The target is an acyl dehydratase from unclassified Candidatus Rokubacteria, or possibly one domain of it.

Target sequence: MSARAYFEDFSVGDRLLTPARTITEADLVLLGGLAGDLSGFCQGLCALGIGGGLMFLAGERGIPRSTIALSGLERVRFVAPAKAGDTVHVEAEVTQTTQVDAHRGLIAMTHRMTNQRGDEILTYASKILAGRRPADGESRHR

The site is a largely hydrophobic surface of helices and strands, including Leu31, Leu34, Leu45, Phe56 and Leu70, with charged Arg21 and Asp27 alongside. The binder is a 78-residue minibinder that meets it mainly through its second and third helices.

Starting binder: MFEFYRRAIRLLRRMVREIPRSKDPRRAKRRVIEIPFMAMHLLMGEKDQAEEQGNEEGYREAQSLINQLNRILQELLS

Here is the predicted structure of the unmutated complex.
């Protein structure tokens, strides 16, 4: 199965499903400490960090390798606490694709993190700025 | 206000440099990549507030820090 490398490889309705990750007490201590330094701690920030990592490190199952930037995080809802011992994963759905210019496109997605029992932990929307396929006359297919 | 984010970025850059020397580089990379998402959410809030208030300096500073975090994310993705 080919990796989705460029903006053009994504269509509205595409679904992405990350591998699972088990949360440890050490993870919560580290991420919680940093969250406290940044904002006086928000309970859900740790889950957001974990969910973002899952999407970025999913390889072929995640965001494209041509990703230039995370340009937006919106409607972040901390539905339930992430607990040590929970095994979580993220399901994403592409909701919009928008050509920005000759070299870049914007991919909007919704994200839903669930644990091993099916409990919803976190939902949010993201916007990823991704590279477009190189123009005609370059060494690639088509 | 933004000094906490500068400290976080400084730490992240150190952690990135140490990934190859880690006993478990995959785990080290995972820890590094998760921190920017927490900071990014907060910084995007700061940028929106600065824009709403007409605070051009705050807007530019928040955007600069967001750009630095995105550079780290892009490096870790490749």
């Amino acid at each position: 199965m080919s990796a989705r490398a460029y903006f053009e490889d994504f269509s509205v309705g595409d679904r992405l499903l990350t591998p699972a990750r088990t949360i440890t007490e050490a993870d919560l201590v580290l991420l919680g400490g940093l969250a406290g330094d940044l904002s006086g701690f928000c309970q859900g920030l740790c889950a957001l960090g974990i969910g973002g990592g899952l999407m970025f490190l999913a390889g072929e199952r995640g965001i494209p390798r041509s990703t230039i930037a995370l340009s937006g995080l919106e409607r972040v809802r901390f539905v339930a606490p992430a607990k040590a011992g929970d095994t979580v994963h993220v399901e994403a759905e592409v909701t919009q694709t928008t050509q920005v210019d000759a070299h870049r496109g914007l991919i909007a997605m919704t994200h839903r993190m669930t644990n091993q029992r099916g409990d919803e932990i976190l939902t949010y929307a993201s916007k990823i700025l991704a590279g477009r396929r190189p123009a005609d006359g370059e060494s690639r297919h088509r | 206000m933004f000094e906490f984010y500068r400290r976080a970025i400084r730490l992240l850059r150190r952690m990135v440099r140490e990934i190859p020397r880690s006993k478990d580089p995959r785990r080290a990379k995972r820890r590094v990549i998760e921190i920017p998402f927490m900071a990014m959410h907060l910084l995007m809030g700061e940028k929106d507030q600065a824009e709403e208030q007409g605070n051009e300096e705050g807007y530019r500073e928040a955007q600069s820090l967001i750009n630095q975090l995105n550079r780290i994310l892009q490096e870790l993705l490749s």

All structures and binding effects here are model predictions, and experiments might show something different. Each mutant is made from, and compared with, the best binder so far, called the baseline.

## Mutant 1

Q: What does Glu34His do on the binder's second helix?

A: It comes out far behind in the prediction. Glu34 forms a salt bridge with the target's Arg21 and rests against its Gly49 and Ile50. Histidine keeps that packing and reaches the target's Leu31, but has no negative charge to offer the arginine, which probably explains the loss.

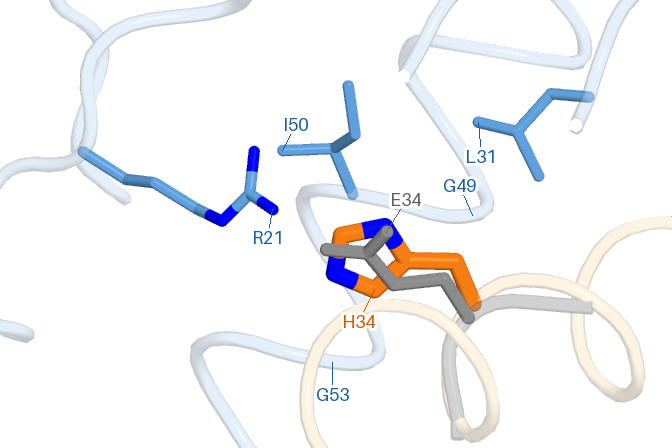
Glu34His near the target's Arg21, Gly49 and Ile50, with the old side chain gray, the new one orange and target residues blue. Here and below, any dashes link polar atoms that lie close in one sampled model; only those that persist from model to model count as bonds in the text.

## Mutant 2

Q: How does Glu34His + Leu42Met + Leu77Phe fare?

A: The trio is predicted to weaken binding greatly. His34 now hydrogen-bonds to the target's Arg21 and to the backbone of its Gly49 and Ile50. Met42 stays on the target's Leu45, and Phe77, in the third helix, stays on its Phe56. The new hydrogen bonds apparently cannot substitute for the salt bridge.

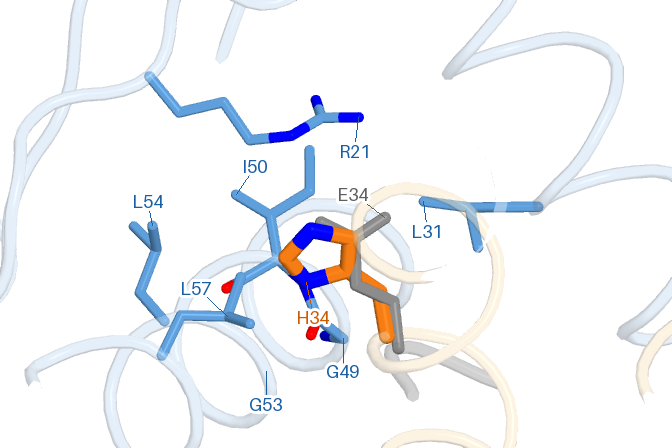
Glu34His beside the target's Arg21, Gly49, Ile50 and Leu54.

## Mutant 3

Q: What about Tyr5Phe, in the first helix?

A: Predicted binding is essentially unchanged. Tyr5 has no lasting contact with the target, while phenylalanine, which lacks the hydroxyl, leans on the target's Leu38. That added contact brings no clear benefit, so the baseline stays.

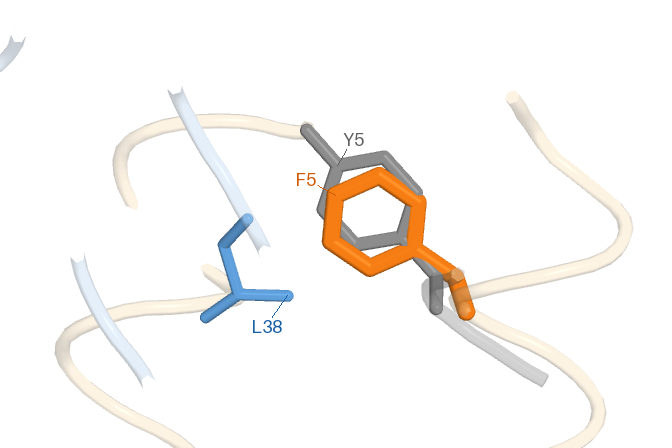
Tyr5Phe and the target's Leu38.

## Mutant 4

Q: What happens with Arg30Lys + Glu34Asp + Leu77Val?

A: This mutant falls far behind in the prediction. It cannot be placed reliably on the target, so its contacts are unknown. Each replacement keeps the chemical class but shortens the reach. Aspartate might fall short of the target's Arg21, though any of the three could contribute.

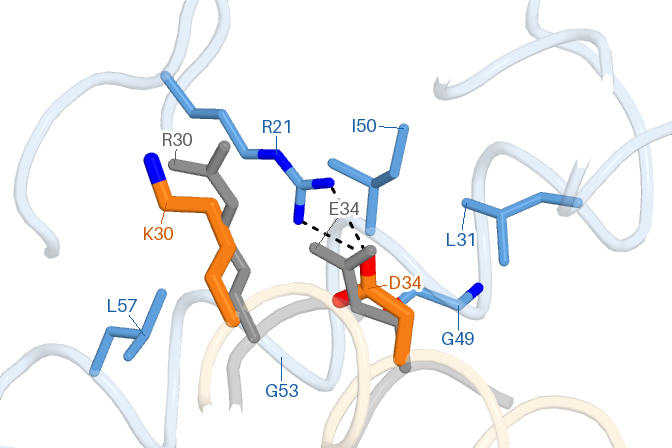
Glu34Asp and Arg30Lys near the target's Arg21, Ile50 and Leu57.

## Mutant 5

Q: What is the effect of Arg31Gly + Phe37Tyr + Met44Phe?

A: It comes out about level in the prediction and is not kept. Glycine gives up the salt bridge from the binder's Arg31 to the target's Asp27. Tyr37 retains the target's Gly52, Phe56 and Leu70 and adds its Leu73, while Phe44 covers the same stretch of strand as methionine. Either that salt bridge matters little or the aromatics compensate.

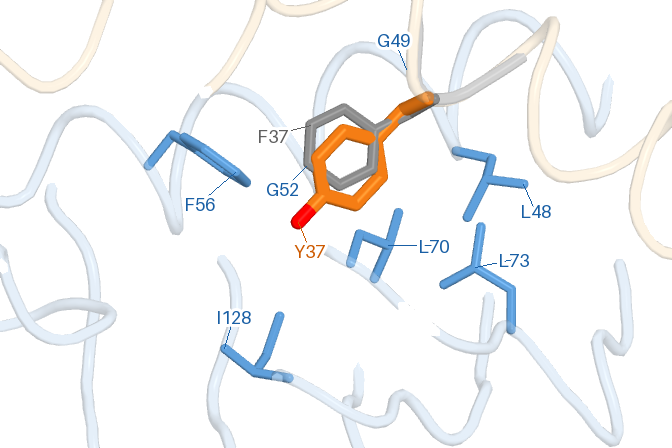
Phe37Tyr among the target's Gly52, Phe56, Leu70 and Leu73.

## Mutant 6

Q: Where does Arg30Lys + Glu34Gln + Met44Gln land?

A: A large weakening of binding is predicted. Gln34 has glutamate's shape, but offers the target's Arg21 only a neutral hydrogen bond. Lys30 still touches the target's Leu57. Polar Gln44 holds only the target's Gly72, whereas methionine spans Leu70 to Leu73. Lost charge and lost packing are both plausible causes.

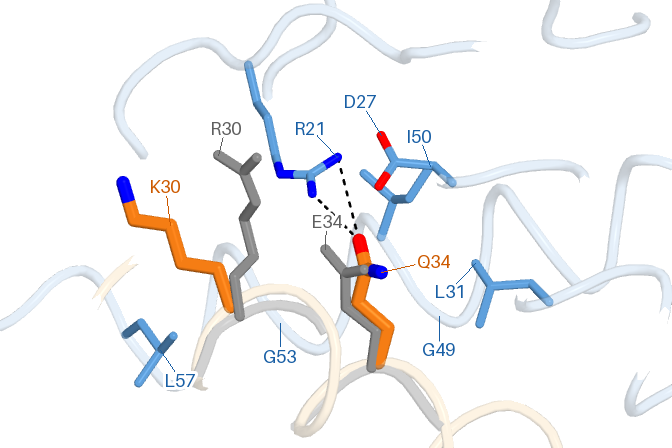
Glu34Gln and Arg30Lys with the target's Arg21, Ile50 and Leu57.

## Mutant 7

Q: How about Lys29Met + Glu34Phe + Phe37Asn?

A: The prediction puts it far behind, with no trustworthy bound structure. The replacements remove the acid facing the target's Arg21, put a small polar group where a ring meets its Phe56 and Leu70, and change the side chain on its Leu57. Their effects cannot be separated.

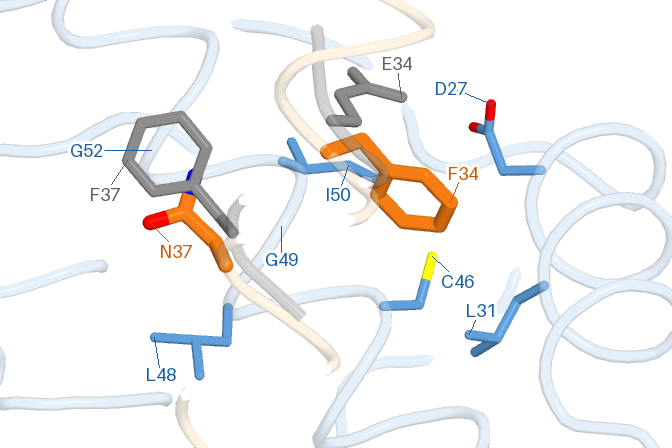
Glu34Phe and Phe37Asn near the target's Leu31, Gly49, Ile50 and Gly52.

## Mutant 8

Q: What does Ile35Phe + Met38Tyr + Ser78Asp change?

A: It is predicted to weaken binding. Phe35 lies on the target's Leu34, as isoleucine does, and the binder's terminal residue stays clear of the interface. Tyr38 hydrogen-bonds to the backbone of the target's Leu34 and Ala35 but loses methionine's contact with its Leu31. Rigid rings may fit this helical surface less well than aliphatic chains.

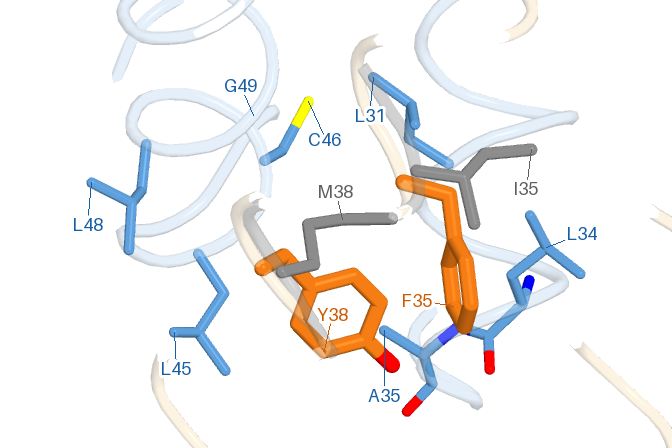
Met38Tyr and Ile35Phe against the target's Leu31, Leu34, Ala35 and Leu45.

## Mutant 9

Q: Does Ile35Leu + Leu42Met + Leu73Ile make a difference?

A: Predicted binding barely moves, and the baseline stands. Leu35 adds the target's Leu31 to its contact with Leu34, and Met42 remains on the target's Leu45. The binder's Ile73 leaves the target's Phe56 and only grazes its Leu70. These similar hydrophobic side chains seem to redistribute the packing without a net gain.

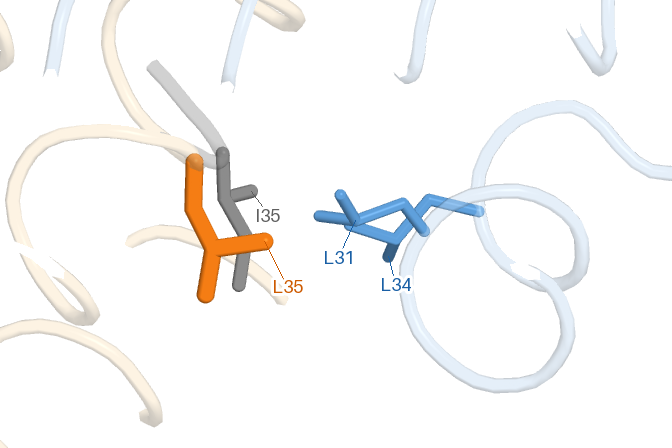
Ile35Leu beside the target's Leu31 and Leu34.

## Mutant 10

Q: What does Arg31Tyr do?

A: It comes out roughly even in the prediction and is set aside. Tyrosine trades the salt bridge to the target's Asp27 for a hydrogen bond and lies against its Leu30 and Leu31. Together with the glycine in mutant 5, this suggests the binder's position 31 needs no positive charge.

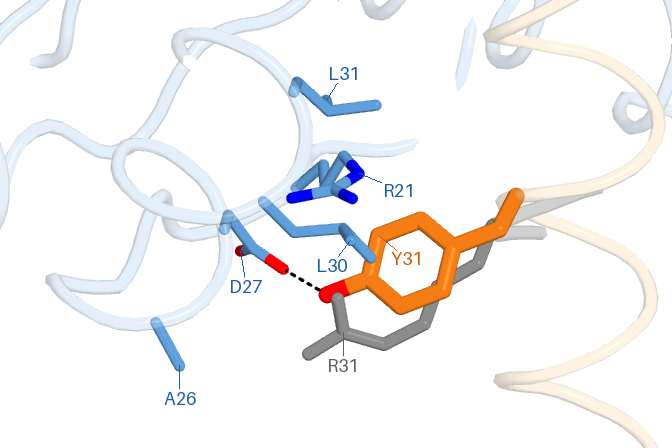
Arg31Tyr with the target's Asp27, Leu30 and Leu31.

## Mutant 11

Q: And Gln74Ala, on the third helix?

A: No real change in binding is predicted, so glutamine stays. Both side chains only brush the target's Thr67 and Ile68, so trimming this one probably removes little.

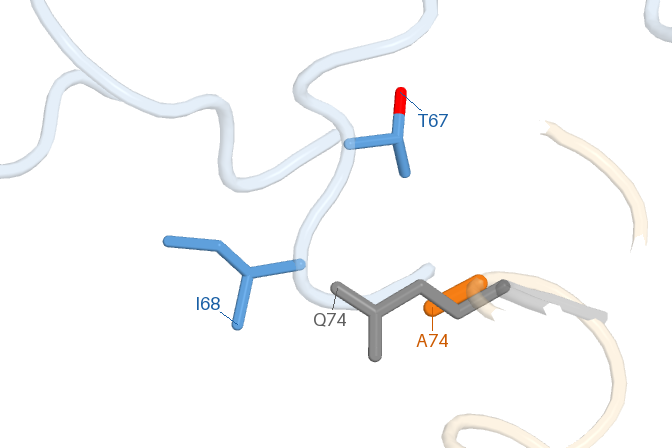
Gln74Ala next to the target's Thr67 and Ile68.

## Mutant 12

Q: How does Glu34Leu compare?

A: It comes out behind in the prediction, though less severely than histidine. Leucine keeps the target's Gly49 and Ile50 and adds its Asp27 and Leu31. The salt bridge to the target's Arg21 disappears, as does the one from the binder's Arg31 to Asp27. Hydrophobic packing may recover part of what the acid provides.

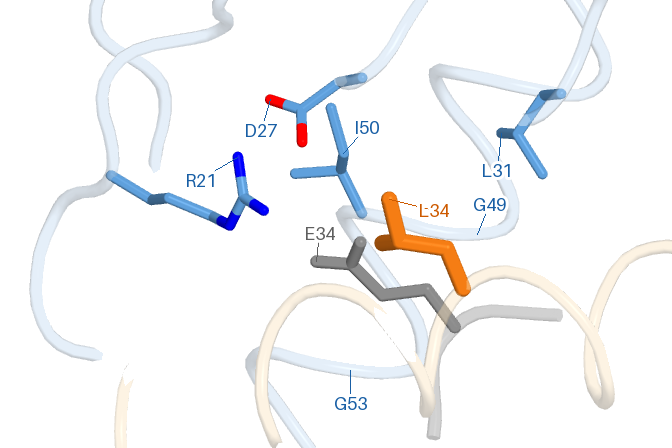
Glu34Leu among the target's Arg21, Asp27, Leu31 and Ile50.

## Mutant 13

Q: What follows from Arg30Asp + Phe37Ile + Met44Leu?

A: Binding is predicted to weaken sharply, and the bound arrangement is too uncertain to read. Asp30 reverses a charge near the target's Arg21, Ile37 removes the ring on its Phe56 and Leu70, and Leu44 alters the side chain on its strand. Losing the ring is one possible cause, as in mutant 7, but neither mutant isolates it.

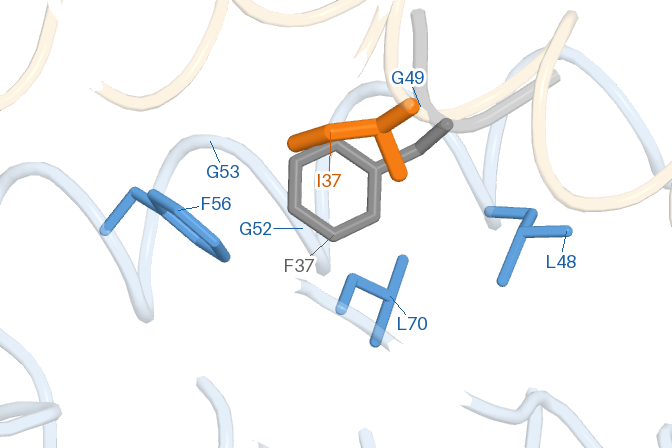
Phe37Ile laid onto the baseline's pose, near the target's Gly52, Phe56 and Leu70.

## Mutant 14

Q: What does Phe4Gly + Leu42Met + Met44Leu bring?

A: It comes out ahead in the prediction and becomes the baseline. Met42 reaches the target's Leu38 as well as its Leu45, while Leu44 narrows its contacts to the target's Gly72 and Leu73. Gly4 skims the target's Asp37 and Leu38, where phenylalanine has no stable contact. The binder's Arg26 also gains a hydrogen bond to the backbone of the target's Leu57.

Removing a bulky ring may let the binder settle differently, but no single replacement can take the credit.

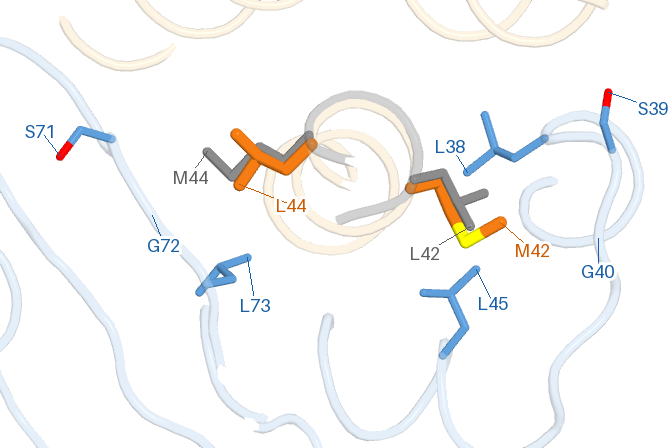
Met44Leu and Leu42Met with the target's Leu38, Leu45, Gly72 and Leu73.

## Mutant 15

Q: What happens with Arg30Gln?

A: This replacement is predicted to strengthen binding and is carried forward. The binder's Arg30 lies on the target's Gly53, Phe56 and Leu57, but holds a positive charge close to its Arg21. Glutamine keeps the same packing without the charge, which likely relieves repulsion. The lysine and aspartate tried here came with other replacements, so they say little about this position.

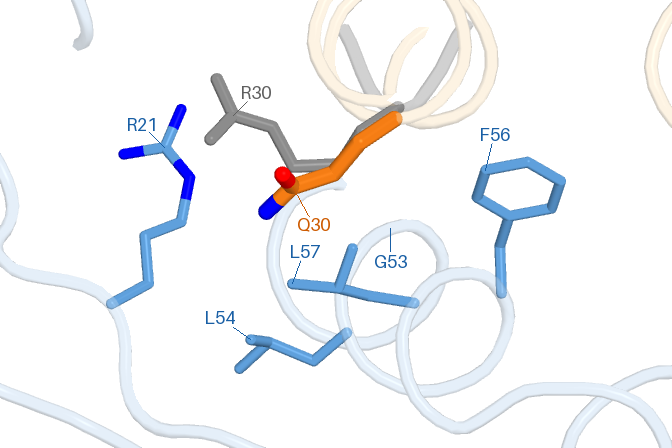
Arg30Gln near the target's Arg21, Gly53, Phe56 and Leu57.

## Mutant 16

Q: How does Tyr5Phe + Ile33Ala + Leu77Phe fare?

A: The prediction places it behind, so it is dropped. All three positions keep their target partners: Leu38 for Phe5, Phe56 for Ala33, and Phe56, Ile63 and Thr67 for Phe77. Elsewhere, binder contacts are both gained and lost. Alanine may cover the target's Phe56 too thinly, but the contacts give no clear explanation.

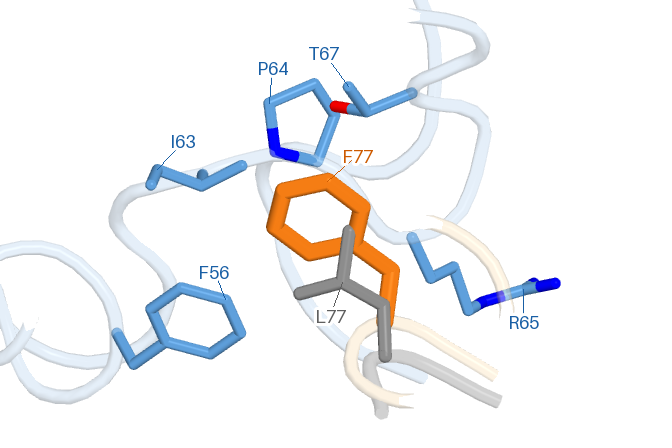
Leu77Phe against the target's Phe56, Ile63 and Thr67.

## What the predictions favor

The best design is mutant 15, carrying Phe4Gly + Arg30Gln + Leu42Met + Met44Leu. It comes out far ahead of the starting binder in the prediction, with a confidently modelled interface.

Final binder: MFEGYRRAIRLLRRMVREIPRSKDPRRAKQRVIEIPFMAMHMLLGEKDQAEEQGNEEGYREAQSLINQLNRILQELLS

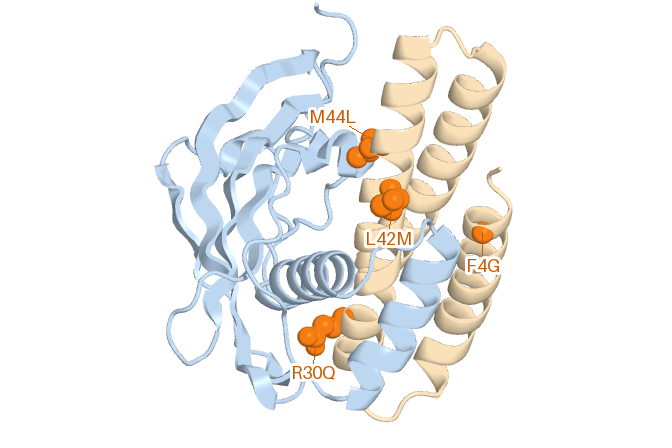
The final complex, with the target pale blue, the binder pale orange and the side chains that differ from the start as orange spheres.

The predictions favor glutamate at binder position 34, paired with the target's Arg21, and neutral glutamine at position 30, packed on the target's Phe56 and Leu57. These two have the clearest support from single replacements.

Evidence from combined replacements points to an aromatic ring at binder position 37 and aliphatic side chains at 35 and 38, facing the target's leucine-rich surface. Met42 and Leu44 are favored as a set with Gly4, while Ile33 and Leu77 are worth keeping beside the target's Phe56. Binder positions 5, 31 and 74 tolerate the single replacements tried.

Above all, the predictions argue against replacing Glu34 or keeping a positive charge at position 30. More tentatively, they disfavor a non-aromatic residue at 37, a polar one at 44, and paired rings at 35 and 38.